User: The target is ribosomal RNA small subunit methyltransferase G from Mycoplasmoides.

Target sequence: MNNANFEKYVDLVFEANKNFNLTGFKTKEAIYQNLVIEILTLFKGYEKFFIDKTVADLGSGNGSPGIILKLLFQKIKKLVLIDSKHKKISFLNKLTKQLNLEKTVAICERIEVHKNHYDVICSRGLSTIIKVNDLAFSLLNSKGIIFHIKQSLDQYIEFEKSNQKNQFNLLFIKHFTSQNKKLILIALQKND

Starting binder: MVEVDIFPEQDEYYTSYILTVENEETGENIIYEFIFDKDYEPTDEDIKEFEEILEIFIKKMAR

In silico complex, binder last:
Amino acid sequence: MNNANFEKYVDLVFEANKNFNLTGFKTKEAIYQNLVIEILTLFKGYEKFFIDKTVADLGSGNGSPGIILKLLFQKIKKLVLIDSKHKKISFLNKLTKQLNLEKTVAICERIEVHKNHYDVICSRGLSTIIKVNDLAFSLLNSKGIIFHIKQSLDQYIEFEKSNQKNQFNLLFIKHFTSQNKKLILIALQKND
Amino acid sequence: MVEVDIFPEQDEYYTSYILTVENEETGENIIYEFIFDKDYEPTDEDIKEFEEILEIFIKKMAR
């Protein structure tokens, strides 16, 4: 893995963001830190969950985390990026071609009507853990894993108090804390 | 019986605390990795969050 692909991702996001609201991060440095480095930090050491797996990124938007994970873990079997906004999907299609990403597709569809099954689902910034779990449950294969990326434990605690704690088993939490932010990865496995 | 282990690790950039909560009868476990920038000092809020999660994990494993 080399830095050139992540730099190219950042350049493409930065240029697209000039033309439509793809991300709130307005500099290449902020895009790199928040859309690339954060994902690399959270998923370091977790390639085993992605080898030969079909992966969906729900509400993908700017391609983070999905694109970053595909660049990081080349043994992902297939990546599907799902977003309901045409401009974002058009950008994602351009992005995947420019990065020469094989076995990666972007689909313009509302998640509520999407039909498919995935080994792994990831989501960042789409909705609450509870709401995303509701959307993801029928999309996950048996023993499939959903990764939630959050900035506080509040929504995990709400999940633990809900009826969903019987539908998903917690595998782990990775809680990164720095001077400027908290970054939390929550791995939940579908309970069959 | 529930066993709780906390194992610290440090590298060039980060200090990590790996919390493992295990049901000793079944061998099932939950892992919480709590990572700080090397120079970051945990706040009272950080510690309170850690304690809340630990209580949740102990209850889950004691079932």

All structures and changes in binding here come from computation, not measurement.

What do F36T and D37P do to the binder?

Model: This candidate is expected to be a stronger binder, and both substitutions are kept. They sit in the binder's third strand, which pairs with a target strand. T36 largely loses phenylalanine's contact with target T177, while binder F34 gains one. P37, lacking an amide hydrogen, gives up a backbone hydrogen bond to T177 but still rests against target S178. Proline may help by stiffening the strand's end.

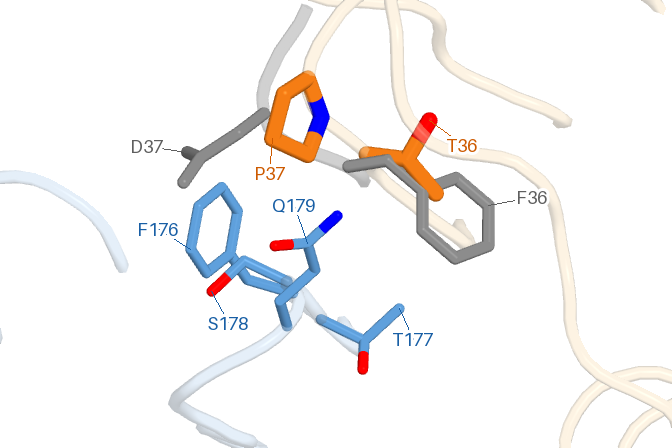
D37P and F36T near target F176, T177, S178 and Q179, with old side chains gray, new ones orange and target residues blue. The close-ups each come from a single predicted structure, whose polar contacts are dashed; the discussion ignores those that don't recur across predictions.

User: What about E33K in that strand, with E52K and K60N in the helix?

Model: It ranks about level with the best design so far, so none is kept. Position 33 retains its backbone hydrogen bonds to target I173 and H175, and 52 still touches target I157. N60 trades a salt bridge with target E160 for hydrogen bonds to E160 and K165, possibly an even exchange.

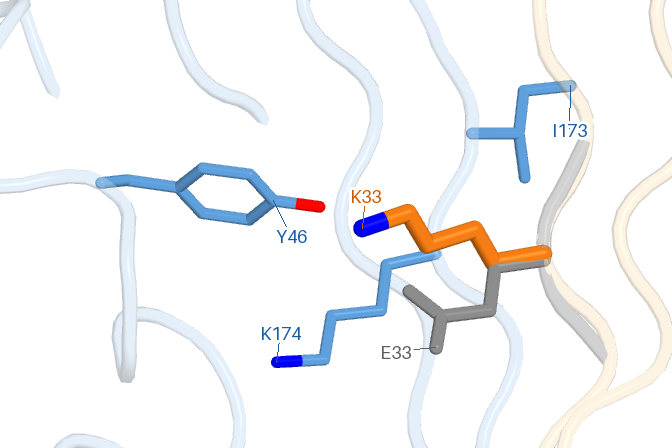
E33K near target Y46, I173 and K174.

User: And F7E with E33A?

Model: The pair outperforms the best design so far in silico and carries forward. Position 7, in the first strand, has no lasting target contact either way, and A33 keeps the same backbone bonds. The contacts don't explain the gain.

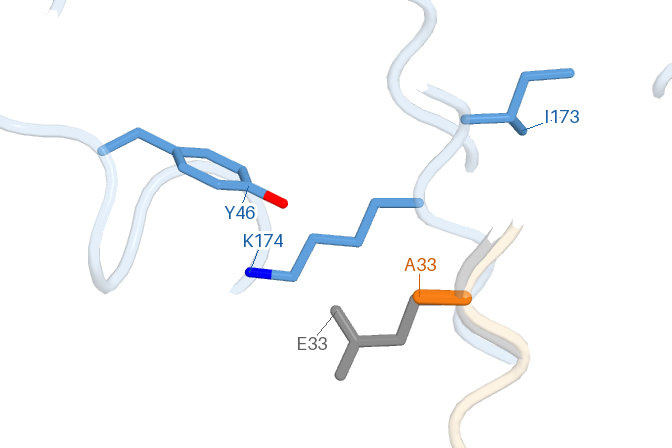
E33A near target Y46, I173 and K174.

User: How do I31W, A33E and E49L fare?

Model: They score below the best design so far and are dropped. W31 adds contact with target F172, but in the helix, L49 cannot form glutamate's salt bridge with target K182, and binder E52 leaves target I157. Those losses, or glutamate's return at 33, may outweigh the added contact.

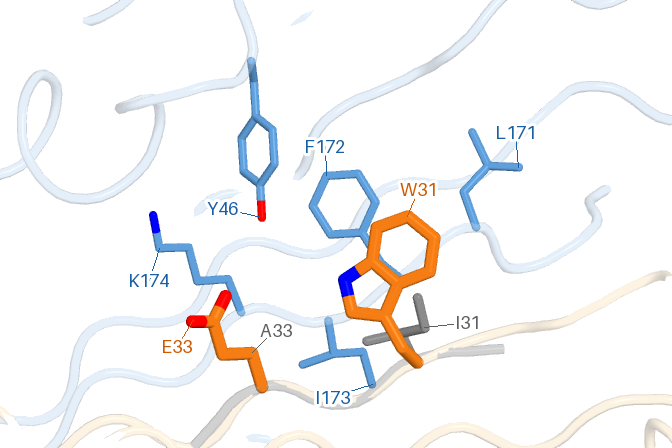
A33E and I31W near target Y46, L171, F172, I173 and K174.

User: What happens with I30W in the third strand and D46Q in the helix?

Model: A much weaker binder is expected, so neither stays. W30 still meets target L170, and Q46 gains hydrogen bonds to target T177 and S178. However, binder Y32 and E49 lose target L153, and binder Y40 loses T177. The larger side chains may shift the surrounding fit.

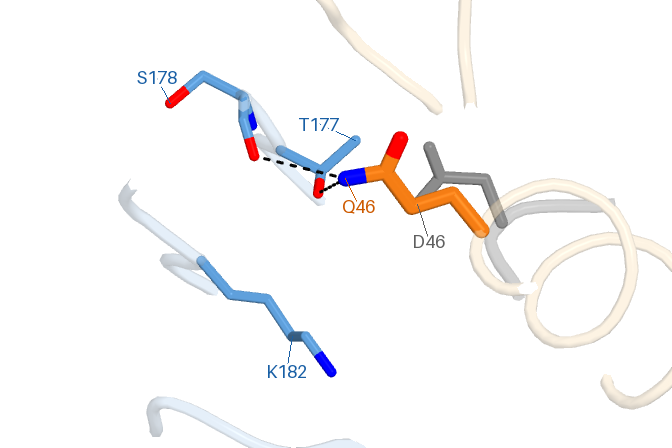
D46Q near target T177, S178 and K182.

User: Suppose the third strand takes I35F and T36I.

Model: That candidate ranks far lower and is set aside. F35 keeps isoleucine's contacts with target K174 and F176, and position 36 still only grazes target T177. Binder Y32 loses target L153 and P37 loses target S178, perhaps because extra bulk changes how the strand sits.

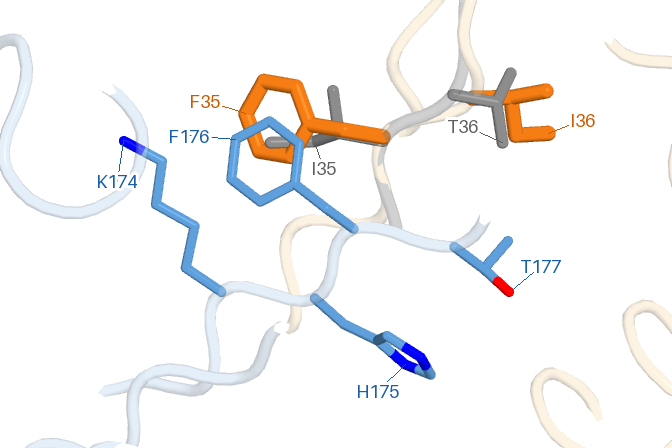
I35F and T36I near target K174, H175, F176 and T177.

User: What about A33Q with P37K?

Model: These underperform badly in silico and are discarded. Q33 preserves the backbone bonds, but K37 touches target F176 instead of S178, and binder Y32 loses target L153. Losing proline's rigidity or alanine's small size could be responsible.

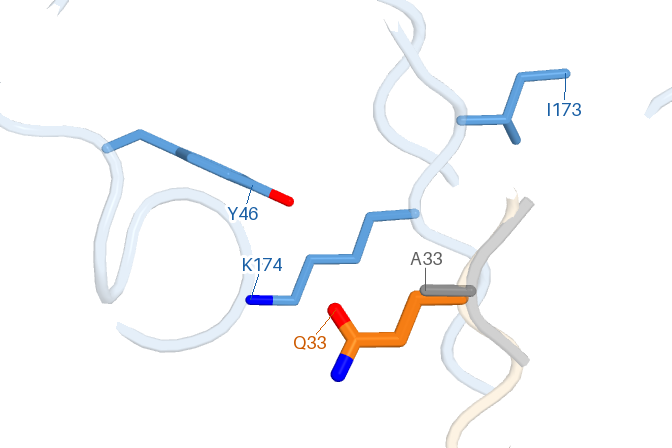
A33Q near target Y46, I173 and K174.

User: And P37S with I56W?

Model: The candidate scores far below the best design so far, which stands. Previously P37 lay against target S178, and I56, in the helix, against target E160. Now the binder cannot be placed reliably, so there are no new contacts to interpret.

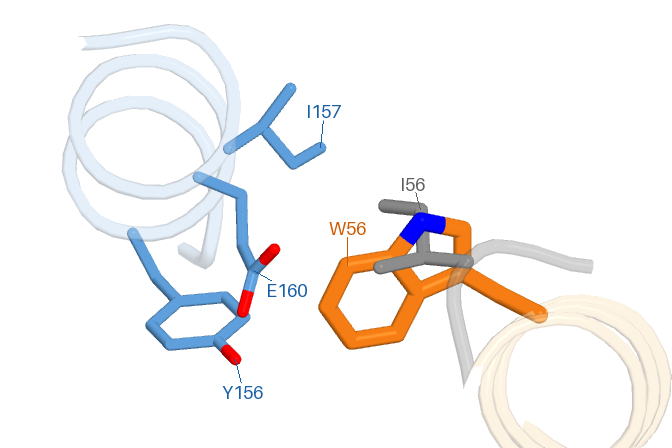
I56W near target Y156, I157 and E160.

User: How about Y14L in the second strand and Y40D in the loop before the helix?

Model: This is expected to be a far weaker binder and is not kept. L14 scarcely reaches target F176, which tyrosine touched. Y40 lay across target T177, S178 and Q179, whereas D40 only hydrogen-bonds to the Q179 backbone. Losing that broad aromatic surface plausibly hurts, despite a new salt bridge from binder D11 to target K44.

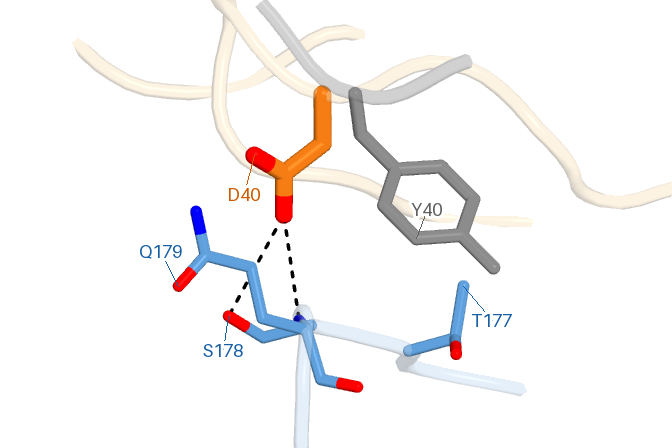
Y40D near target T177, S178 and Q179.

User: What do M1G and E3K do at the binder's N-terminus?

Model: They rank higher, and both join the best design so far. Neither position holds a persistent target contact before or after, so the interface offers no explanation.

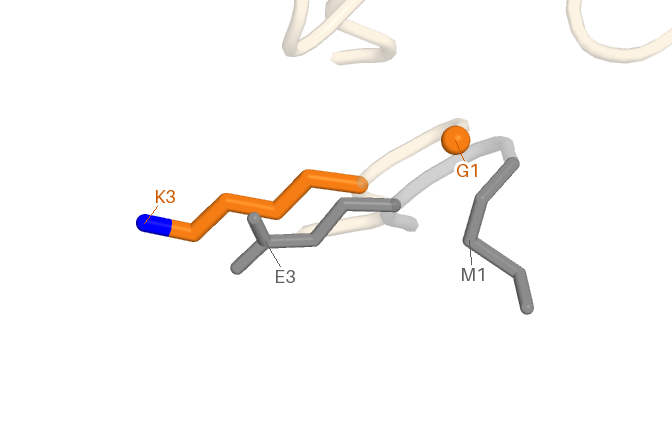
M1G and E3K, with no target residue near enough to draw.

User: And F57V with K60I, both in the helix?

Model: The score is essentially unchanged, and neither is adopted. The smaller V57 only brushes target L170 and I173. I60 replaces the salt bridge to target E160 with nonpolar contact against Y156 and E160. Other helix contacts fall away, possibly offset by binder D11 pairing with target K44 and Y14 meeting target T41.

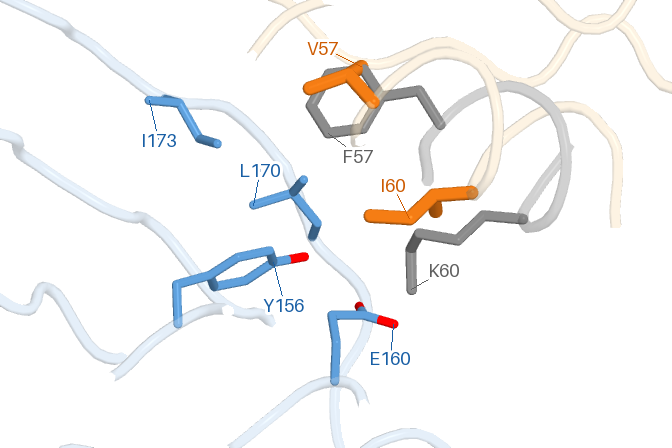
K60I and F57V near target Y156, E160, L170 and I173.

User: What about Y32E, A33I and E52Y?

Model: Together they rank much lower and are dropped. In the third strand, E32 keeps tyrosine's hydrogen bond to target H175 but loses target L153 and I173. I33 adds contact with target K174, and Y52 still meets target I157. A charge replacing a ring against hydrophobic residues is a likely cost.

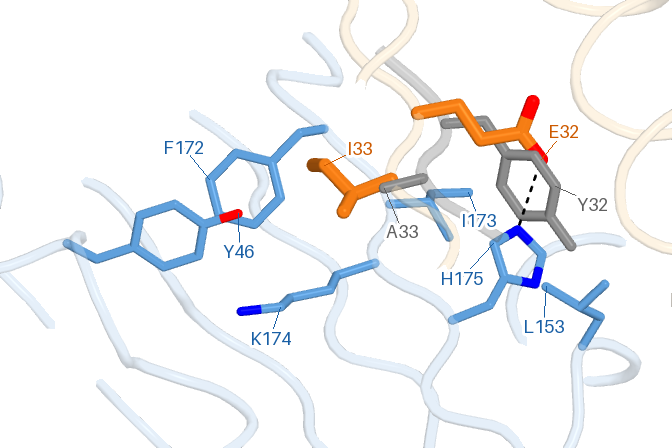
A33I and Y32E near target Y46, L153, F172, I173, K174 and H175.

User: How does D39Y with K60Q compare?

Model: It underperforms in silico, so the best design so far remains. Loop position 39 has no stable target contact either way, but neighboring Y40 loses target Q179. Neutral Q60 gives up the salt bridge to target E160 with little in return, unlike N60 and I60, which may explain the decline.

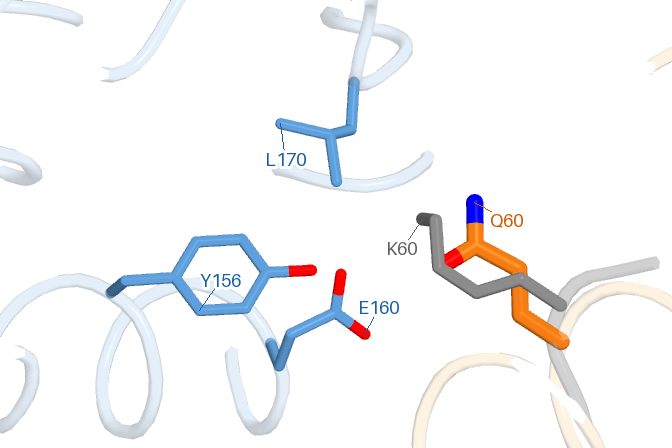
K60Q near target Y156, E160 and L170.

User: And Y14D, I35V and F57L?

Model: This candidate is expected to be a stronger binder, and all three carry forward. D14 trades contact with target F176 for a salt bridge to target K44, which binder D11 also engages. V35 preserves isoleucine's contacts, while L57 only skims target L170 and I173 and several helix contacts disappear. Charge pairing may contribute, though no substitution is isolated.

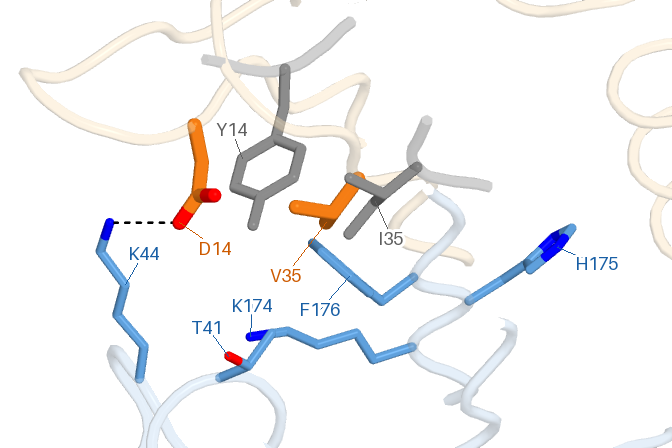
I35V and Y14D near target T41, K44, K174, H175 and F176.

User: What happens with D46E and L57Y in the helix?

Model: They score well below the best design so far and are not retained. E46 keeps the hydrogen bond to target T177, and Y57 rests on target L170, but binder I53 loses target H175 and I56 loses target I157. The longer side chains may displace the helix.

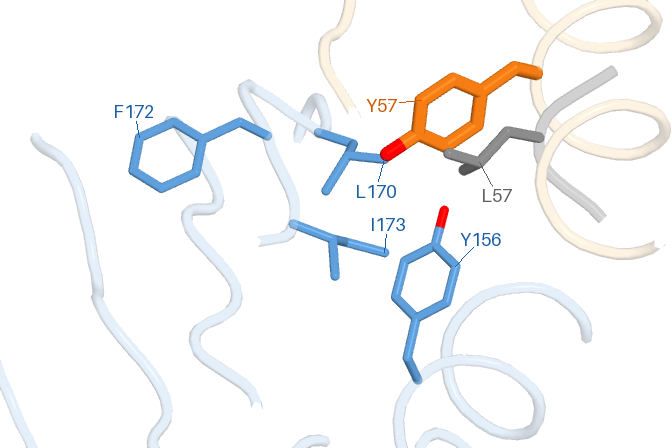
L57Y near target Y156, L170, F172 and I173.

User: And A33R with F34S in the third strand?

Model: The pair ranks far lower and is left out. R33 keeps alanine's contacts, but little S34 loses most of phenylalanine's contact with target H175 and T177. Binder D14 also loses target K44, and binder D46 shifts from T177 to target K182. The missing ring may matter, as may a positive charge beside target K174.

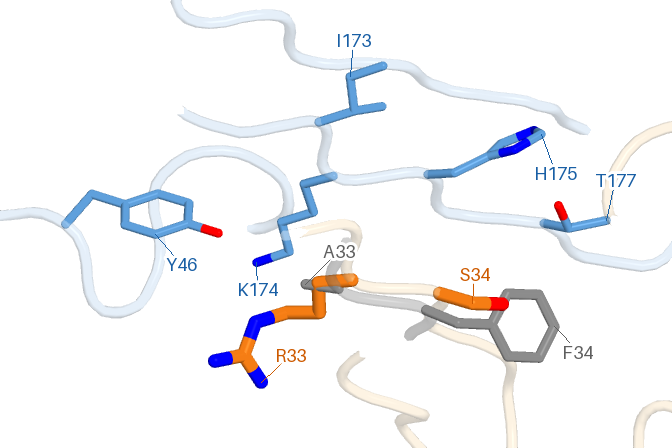
A33R and F34S near target Y46, I173, K174, H175 and T177.

User: Which design is best overall?

Model: The one carrying M1G, E3K, F7E, Y14D, E33A, I35V, F36T, D37P and F57L. It ranks far above the start, with a confidently predicted interface.

Final binder: GVKVDIEPEQDEYDTSYILTVENEETGENIIYAFVTPKDYEPTDEDIKEFEEILEILIKKMAR

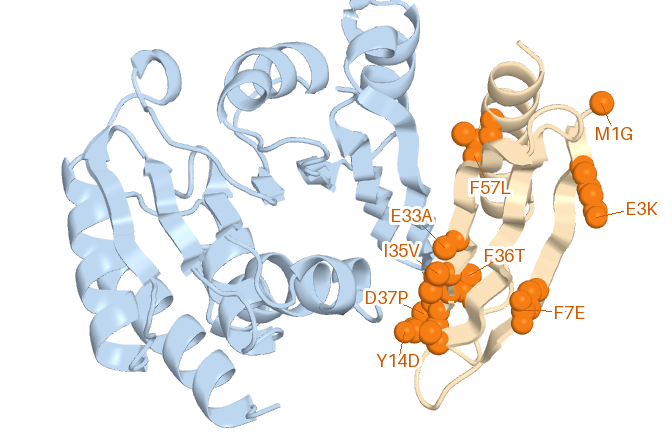
The final complex, with the target pale blue, the binder pale orange and side chains that differ from the start as orange spheres.

User: What does this target want from a binder?

Model: The predictions favor a strand whose backbone, at binder positions 31, 33 and 35, pairs with the target between L171 and T177. Favored side chains are small at 33, compact and branched at 35, and proline at 37. Aromatic Y32, F34 and Y40 cover the target from I173 to Q179, while I30, I53 and I56 supply hydrophobic contact with target L170, L153 and I157.

Around that core, they favor binder D11 and D14 facing target K44, E49 facing target K182, D46 hydrogen-bonding to target T177, and K60 facing target E160, though that last salt bridge appears replaceable.

They disfavor removing the rings at binder 32, 34 or 40, replacing P37, or adding bulk at 30, 35 or 56. Since substitutions always come in groups here, each of these preferences is an inference.